A tyrosine stood near the middle of the site, with a second tyrosine one helical turn away, a hydrophobic patch to one side and a cluster of acidic residues to the other. This helical surface belonged to an RNA polymerase protein from Sporocytophaga, possibly a single domain of it, and the binder was a 67-residue miniprotein. Nothing was measured: every structure and outcome described here was computed.

Target sequence: MSNHQTKEEIARELEWIQASRSDPRHFSHIYNKYYRKIFLFIYKRTDNEDLTADLTSHVFLQALVNIKKYEFKGLPFSAFLFRIATNEVNLYYRKTKSVRSINIEEADILELKEELHLDKTENIEDGMLKAMENLNEKEMQMIELRFFDQKSFKEVGYILGITENNAKVKIYRILDKLREILNQRFKA

Starting binder: DKELEEALKTALEILELQMDALSELEETADGDEKEWIKRFKKRIKKNYEKLKKEYEKVKEENEEEEQ

Folding the sequences together gives this model.
């Protein structure tokens, strides 16, 4: 669940990134490390294996083409990949005008339940899913990144192109909105 | 044009790296993961072949302009 990296892992990853800037063959190490994580991230948002394969491949293409733009300033390289992945998914839905979908797991619902400090937990899964239908695309993306993908507020801000503080404020507003909707839904 | 040709060549090299990486992972995988890797590779290979045809077309057009 946690994406903890040791000091040794971070140093080795930075070496691969640096080498990839002059010789793309070194990027295979980055690909091997992250391809599953990126695939699962996209698949959760598309529920379509072939589309996910296409978008995943394109994410790593874009990552390598733009690797010189990556700077390690307190954000892991995976955040750079997730930013590209988020943009590719958003672009796909914008271009095709397809209905956006997300596969929400039981663990995702339980995480949100804990964050919302709900008084009553009966039928929480159905209630939570219906409450989330009230979120717009941007609000939903913030909840996904923060709670389903366990990204820090700093990472969410980076991925969505907003400040860490702005991400934090907006996410708390979304939680308040969900809490209000769920409290109304559970009233007798 | 020449910029498009170089972009296509770069994309092909990256797709080759992806297929090579997946082949290595396939060798150590088993069960459902191995079958999943095979399908992923097949999809990338399909995209590679389409892009390669586009690359060859652009390359031929550029060579004709040089002559």
């Amino acid at each position: 669940m946690s994406n903890h990296q040791t000091k040794e892992e971070i140093a080795r990853e930075l070496e691969w990134i640096q080498a990839s800037r002059s010789d793309p063959r070194h990027f295979s190490h980055i690909y091997n490390k992250y391809y599953r994580k990126i695939f699962l991230f996209i698949y959760k948002r598309t529920d379509n294996e072939d589309l996910t394969a296409d978008l995943t491949s394109h994410v790593f293409l874009q990552a390598l083409v733009n690797i010189k733009k990556y700077e390690f300033k307190g954000l892991p390289f995976s955040a750079f990949l997730f930013r590209i992945a988020t943009n590719e998914v958003n672009l796909y839905y914008r271009k095709t005008k397809s209905v956006r979908s997300i596969n929400i797991e039981e663990a995702d619902i339980l995480e949100l339940k804990e964050e919302l400090h709900l008084d009553k937990t009966e039928n929480i899964e159905d209630g939570m899913l219906k409450a989330m239908e009230n979120l717009n695309e941007k609000e939903m993306q913030m909840i996904e990144l923060r709670f389903f993908d366990q990204k820090s507020f700093k990472e969410v801000g980076y991925i969505l192109g907003i400040t860490e503080n702005n991400a934090k404020v907006k996410i708390y507003r979304i939680l308040d909105k969900l809490r209000e909707i769920l409290n109304q839904r559970f009233k007798a | 044009d020449k910029e498009l040709e170089e972009a296509l060549k770069t994309a092909l090299e990256i797709l080759e790296l992806q297929m090579d990486a997946l082949s290595e992972l396939e060798e150590t995988a088993d069960g459902d993961e191995k079958e999943w890797i095979k399908r992923f590779k097949k999809r990338i290979k399909k995209n590679y072949e389409k892009l390669k045809k586009e690359y060859e077309k652009v390359k031929e057009e550029n060579e004709e302009e040089e002559q």

The binder's first helix lay along target P24, R25, Y31, Y35, S57, L61 and L64. Its second helix covered target Y35 and F39 and formed salt bridges with target R36, E49, D50 and D54. Each variant was compared with the parent sequence, the best design up to that point.

## Variant 1: L15→Q and N47→Y

The binder carrying L15→Q and N47→Y was predicted to underperform the parent sequence in binding the target. In the first helix, L15 had only grazed target S57; in the second, N47 had hydrogen-bonded to target D54. The variant had no reliable pose, so neither mutation could be singled out, and both were dropped.

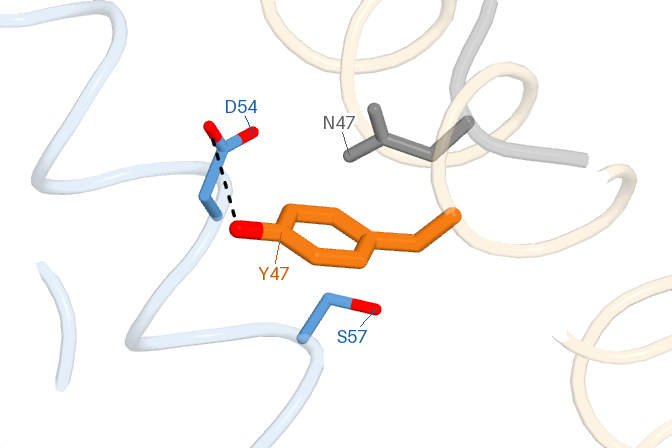
N47→Y near target D54 and S57, with the old side chain in gray, the new one in orange and target residues in blue. Here and below, any dashes link polar atoms that lie close in one sampled model; only those that persist from model to model count as bonds in the text.

## Variant 2: L22→A

L22→A left the binder's predicted hold on the target looser. The leucine, in the first helix, had rested against target Y31 and Y35, and the variant could not be placed with confidence. A methyl group was probably too short to cover those rings. Leucine stayed.

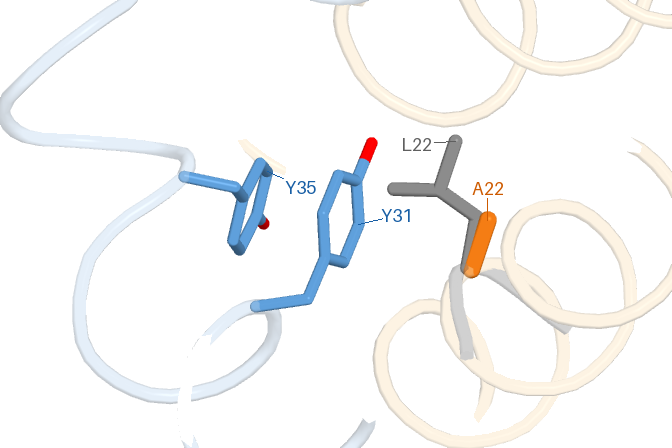
L22→A beside target Y31 and Y35, with the variant laid onto the earlier design's pose.

## Variant 3: N47→H

With N47→H, the modelled hold loosened. As with tyrosine, a ring replaced the small amide that had bonded to target D54, and no dependable pose emerged. The starting arrangement may have needed a compact hydrogen-bond donor here, and asparagine was retained.

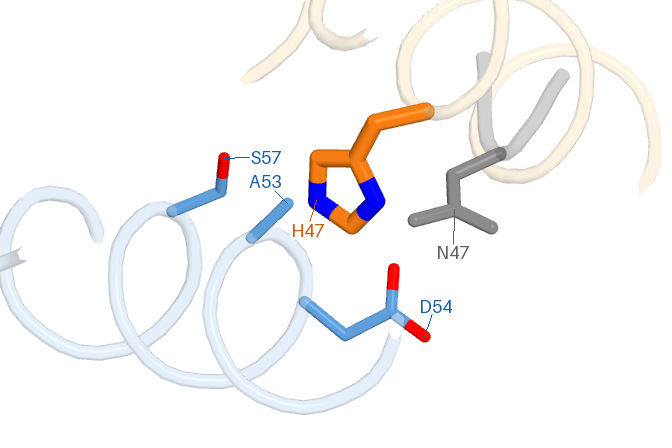
N47→H near target A53, D54 and S57.

## Variant 4: I14→A and L25→W

The variant with I14→A and L25→W, both in the first helix, outperformed the parent sequence in predicted binding. I14 had lain against target L61 and L64, whereas A14 made a backbone hydrogen bond to target Y31. L25 had reached only target Y35, but the broad indole of W25 spanned Y35, R36 and F39.

The pose shifted. Binder L17 gained target Y31, and binder Q18 and A21 gained target Y35, while binder A11 left target L61 and binder L17 left target P24 and R25. Less bulk at one point and more at another may have settled the helix onto the tyrosines, though the two effects were not separated. Both mutations were carried forward.

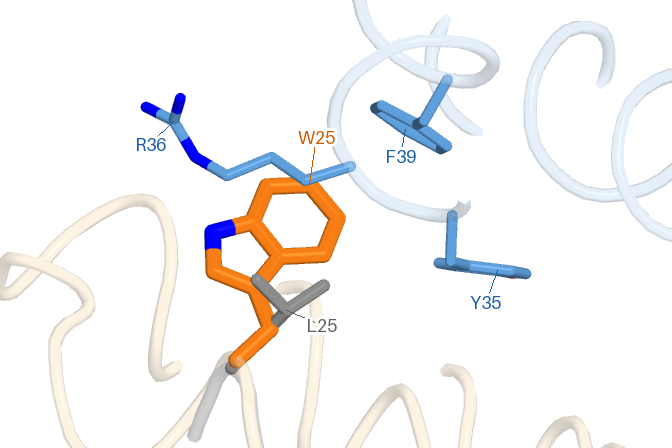
L25→W against target Y35, R36 and F39, with the old binder laid onto the new pose.

## Variant 5: R39→K and F40→M

R39→K and F40→M, in the second helix, left the computed hold about as it was. Lysine preserved the salt bridge to target E49. Methionine kept the phenylalanine's contact with target A53 and also reached target F39. Charge and hydrophobic character were both conserved, which may explain the tolerance. Neither mutation was adopted.

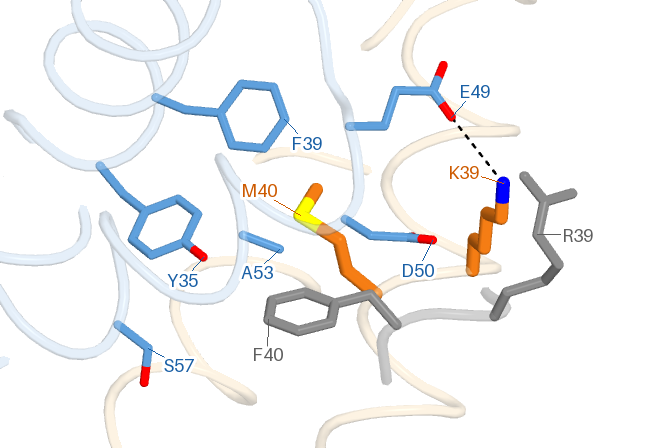
F40→M and R39→K among target Y35, F39, E49, D50, A53 and S57.

## Variant 6: K9→Y

With K9→Y, the predicted hold was essentially unchanged. The lysine, early in the first helix, had no consistent partner, while tyrosine leaned on target P24. Aromatic rings often pair well with proline, but this contact was perhaps too peripheral to matter. The parent sequence stood.

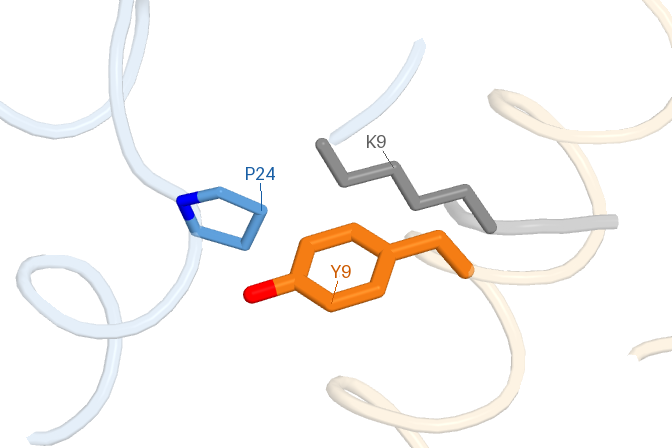
K9→Y beside target P24.

## Variant 7: A14→Y

The binder carrying A14→Y fell far short of the parent sequence in predicted binding. Alanine had sat close enough for a backbone hydrogen bond to target Y31; with tyrosine, the pose became uncertain. Isoleucine had fitted here in the earlier pose, but a large, rigid ring probably found no room. Alanine was kept.

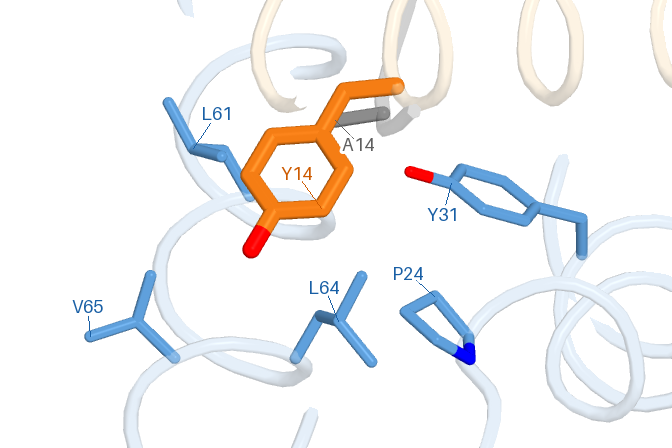
A14→Y among target P24, Y31, L61, L64 and V65.

## Variant 8: T10→L

T10→L left the modelled hold much tighter. Threonine, in the first helix, had touched only target L64, whereas leucine nestled among target P24, L64 and V65. The longer, wholly nonpolar side chain apparently filled a hydrophobic patch that a short, hydroxyl-bearing one had left partly open. This variant became the parent sequence.

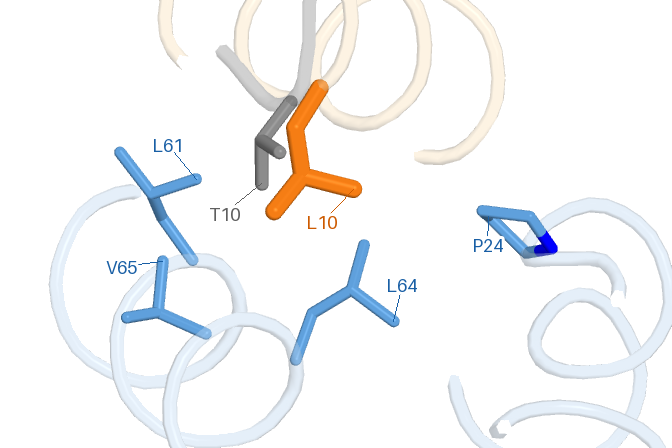
T10→L among target P24, L61, L64 and V65.

## Variant 9: L17→N and E24→Q

With L17→N and E24→Q, both in the first helix, the predicted hold loosened sharply. L17 had lain against target F27, S28 and Y31, and asparagine kept only the last two. Q24 still touched target N32 but lacked the glutamate's hydrogen bond to it.

Binder L10 also lost target V65, binder E13 lost target P24, and the backbone bond from binder A14 to target Y31 disappeared. Either mutation could have contributed, and both were discarded.

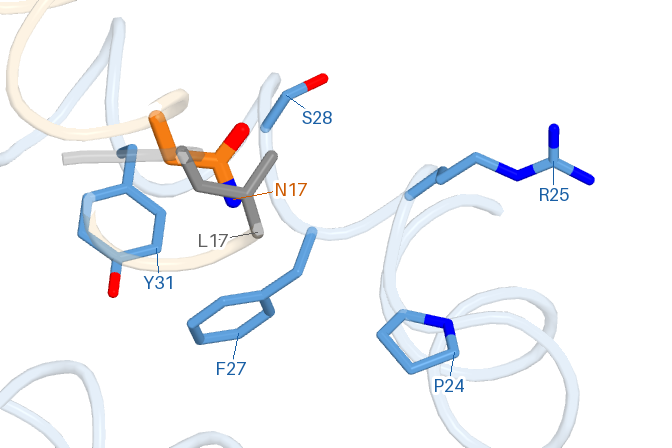
L17→N near target P24, R25, F27, S28 and Y31.

## Variant 10: L17→A

The binder with L17→A alone was computed to bind far less well than the parent sequence. Like asparagine, alanine touched target S28 and Y31 but missed F27. Since a polar and a nonpolar replacement lost the same contact, leucine's value probably lay in extending hydrophobic bulk as far as that ring. It was retained.

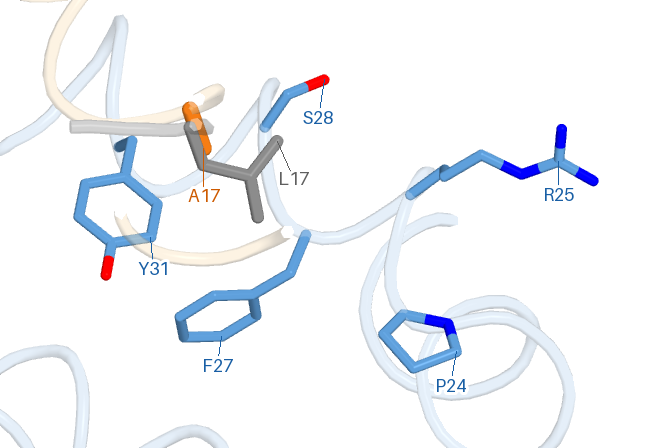
L17→A near target P24, R25, F27, S28 and Y31.

## Variant 11: L22→I

L22→I left the predicted hold much looser. Both isomers contacted target Y35; elsewhere, binder A11 regained target L61 and binder R39 lost a salt bridge to target D50. These changes did not readily explain so large an effect. Together with the alanine result, it suggested that leucine's particular shape mattered, and leucine remained.

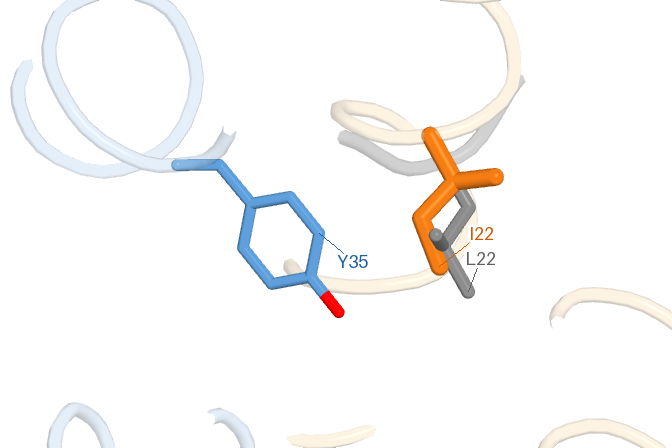
L22→I beside target Y35.

## Variant 12: Q18→M and W25→N

With Q18→M and W25→N, the computed hold weakened greatly. Q18, midway along the first helix, had hydrogen-bonded to target Y35 and S57. Methionine, having no amide, lay against target Y31 and F60 instead. N25 kept target Y35 but lost R36 and F39.

Binder A11 and L17 recovered their starting contacts with target L61, P24 and R25, while binder L17, A21 and E24 lost interactions with target S28, Y35 and N32, respectively. The helix seemed to slip back toward its first arrangement. The loss could not be assigned to one mutation, and neither was kept.

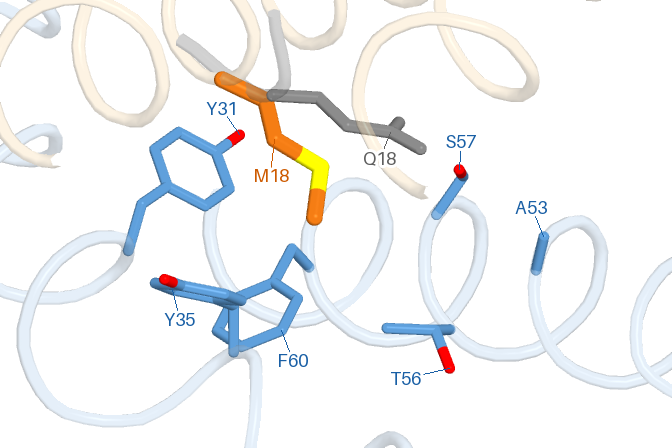
Q18→M among target Y31, Y35, A53, T56, S57 and F60.

## Variant 13: R43→F

The variant carrying R43→F was predicted to underperform the parent sequence by a wide margin. From the second helix, arginine had formed salt bridges with both target D50 and D54, whereas phenylalanine found no lasting partner. An uncharged ring presumably had little to offer two carboxylates, and arginine stayed.

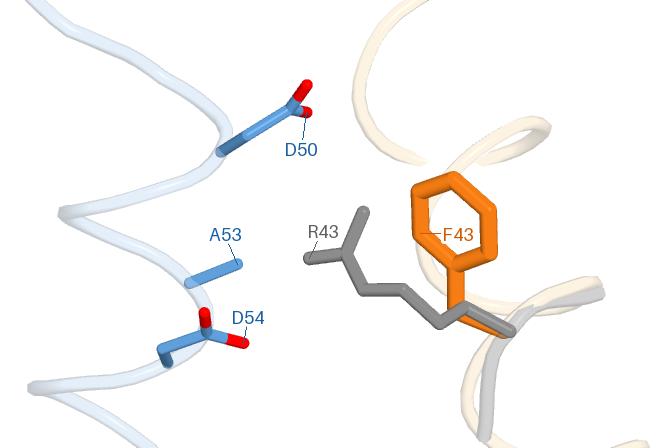
R43→F near target D50, A53 and D54.

## Variant 14: L22→F and R43→G

L22→F and R43→G left the modelled hold far looser. They replaced the leucine on target Y35 and the arginine bridging target D50 and D54, and no credible pose remained. Glycine removed the charge and also tends to destabilize helices, but both positions had already proved sensitive, so the cause was unresolved. The pair was set aside.

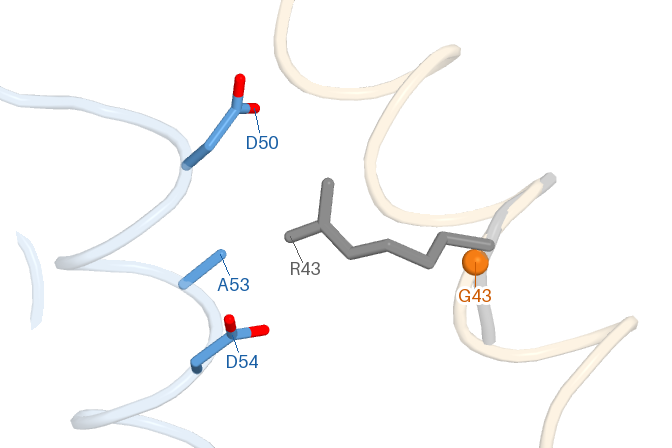
R43→G near target D50, A53 and D54, with the variant laid onto the earlier design's pose.

## Variant 15: E13→V

With E13→V, the predicted hold tightened. Glutamate, in the first helix, had touched target P24, and valine contacted both P24 and R25. A compact nonpolar group probably suited the proline ring and the hydrocarbon stretch of the arginine better than a carboxylate did. The mutation entered the parent sequence.

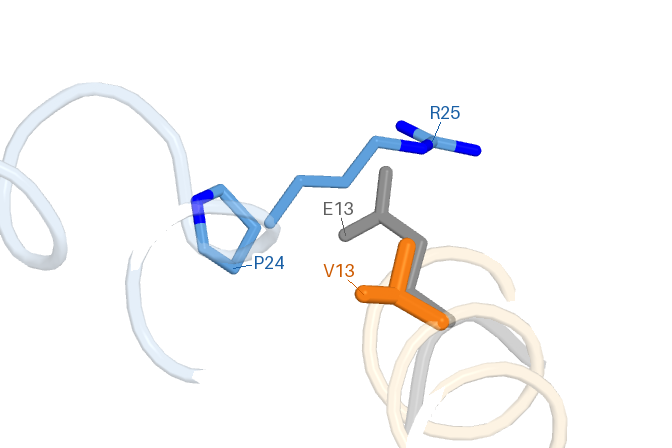
E13→V against target P24 and R25.

## Variant 16: R39→K

The binder carrying R39→K alone roughly matched the parent sequence in predicted binding. Lysine maintained the salt bridges to target E49 and D50, although binder F40 lost contact with target D50. As in the earlier pairing with F40→M, either positive side chain appeared to serve. Arginine was left in place.

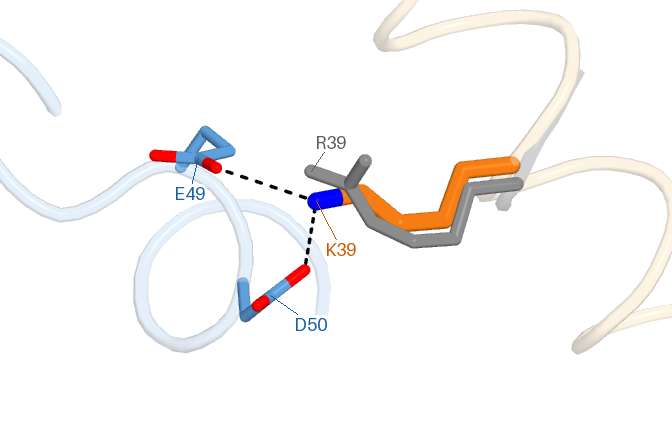
R39→K beside target E49 and D50.

## Variant 17: A7→M

A7→M left the computed hold much as it was. Alanine, near the start of the first helix, had made no regular contact, and methionine reached target V65. A flexible side chain at the rim may have buried too little surface to help. It was not adopted.

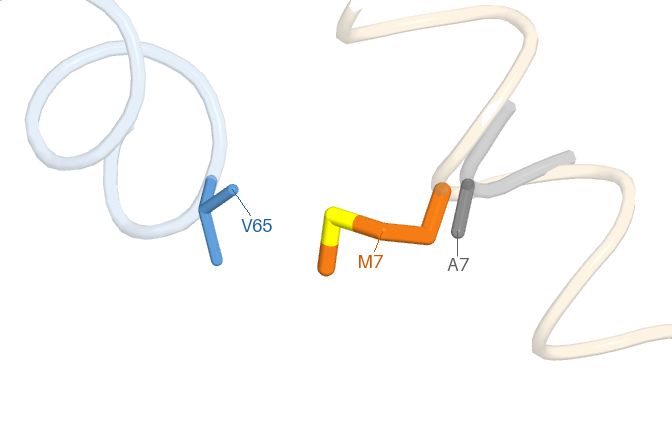
A7→M beside target V65.

## What the predictions favored

The best design was variant 15, which combined T10→L, E13→V, I14→A and L25→W. It had a confidently modelled interface and was predicted to bind far better than the starting binder.

Final binder: DKELEEALKLALVALELQMDALSEWEETADGDEKEWIKRFKKRIKKNYEKLKKEYEKVKEENEEEEQ

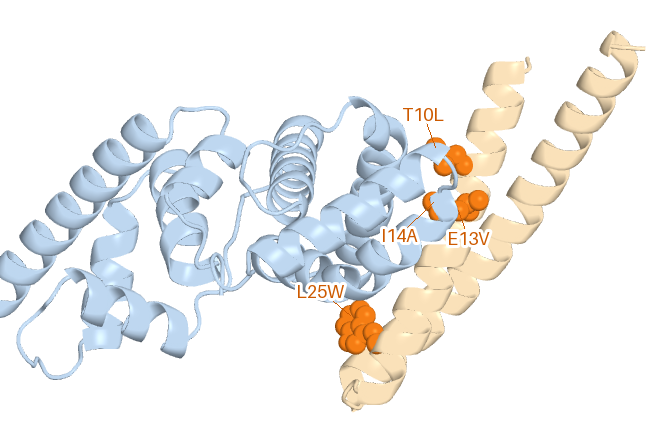
The final complex, with the target in pale blue, the binder in pale orange and side chains that differ from the start as orange spheres.

On the binder's first helix, the predictions favored leucine at 10 for target P24, L64 and V65, valine at 13 for target P24 and R25, and leucine at 17 to reach target F27. Around the target's tyrosines, they favored leucine at 22 and, as a pair, alanine at 14 with tryptophan at 25. Binder Q18 and E24 supplied hydrogen bonds, though neither was tested alone.

On the second helix, the predictions favored positive charge facing target E49, D50 and D54: arginine at binder position 43, and arginine or lysine at 39. Binder W36 and F40 covered target F39, and binder E16 and E33 paired with target R25 and R36.

Extra rim contacts from binder positions 7 and 9 brought no predicted gain. The changes to avoid were a large ring at 14, a shorter side chain at 17, alanine or isoleucine at 22, loss of charge at 43 and, at least in the starting pose, a ring at 47.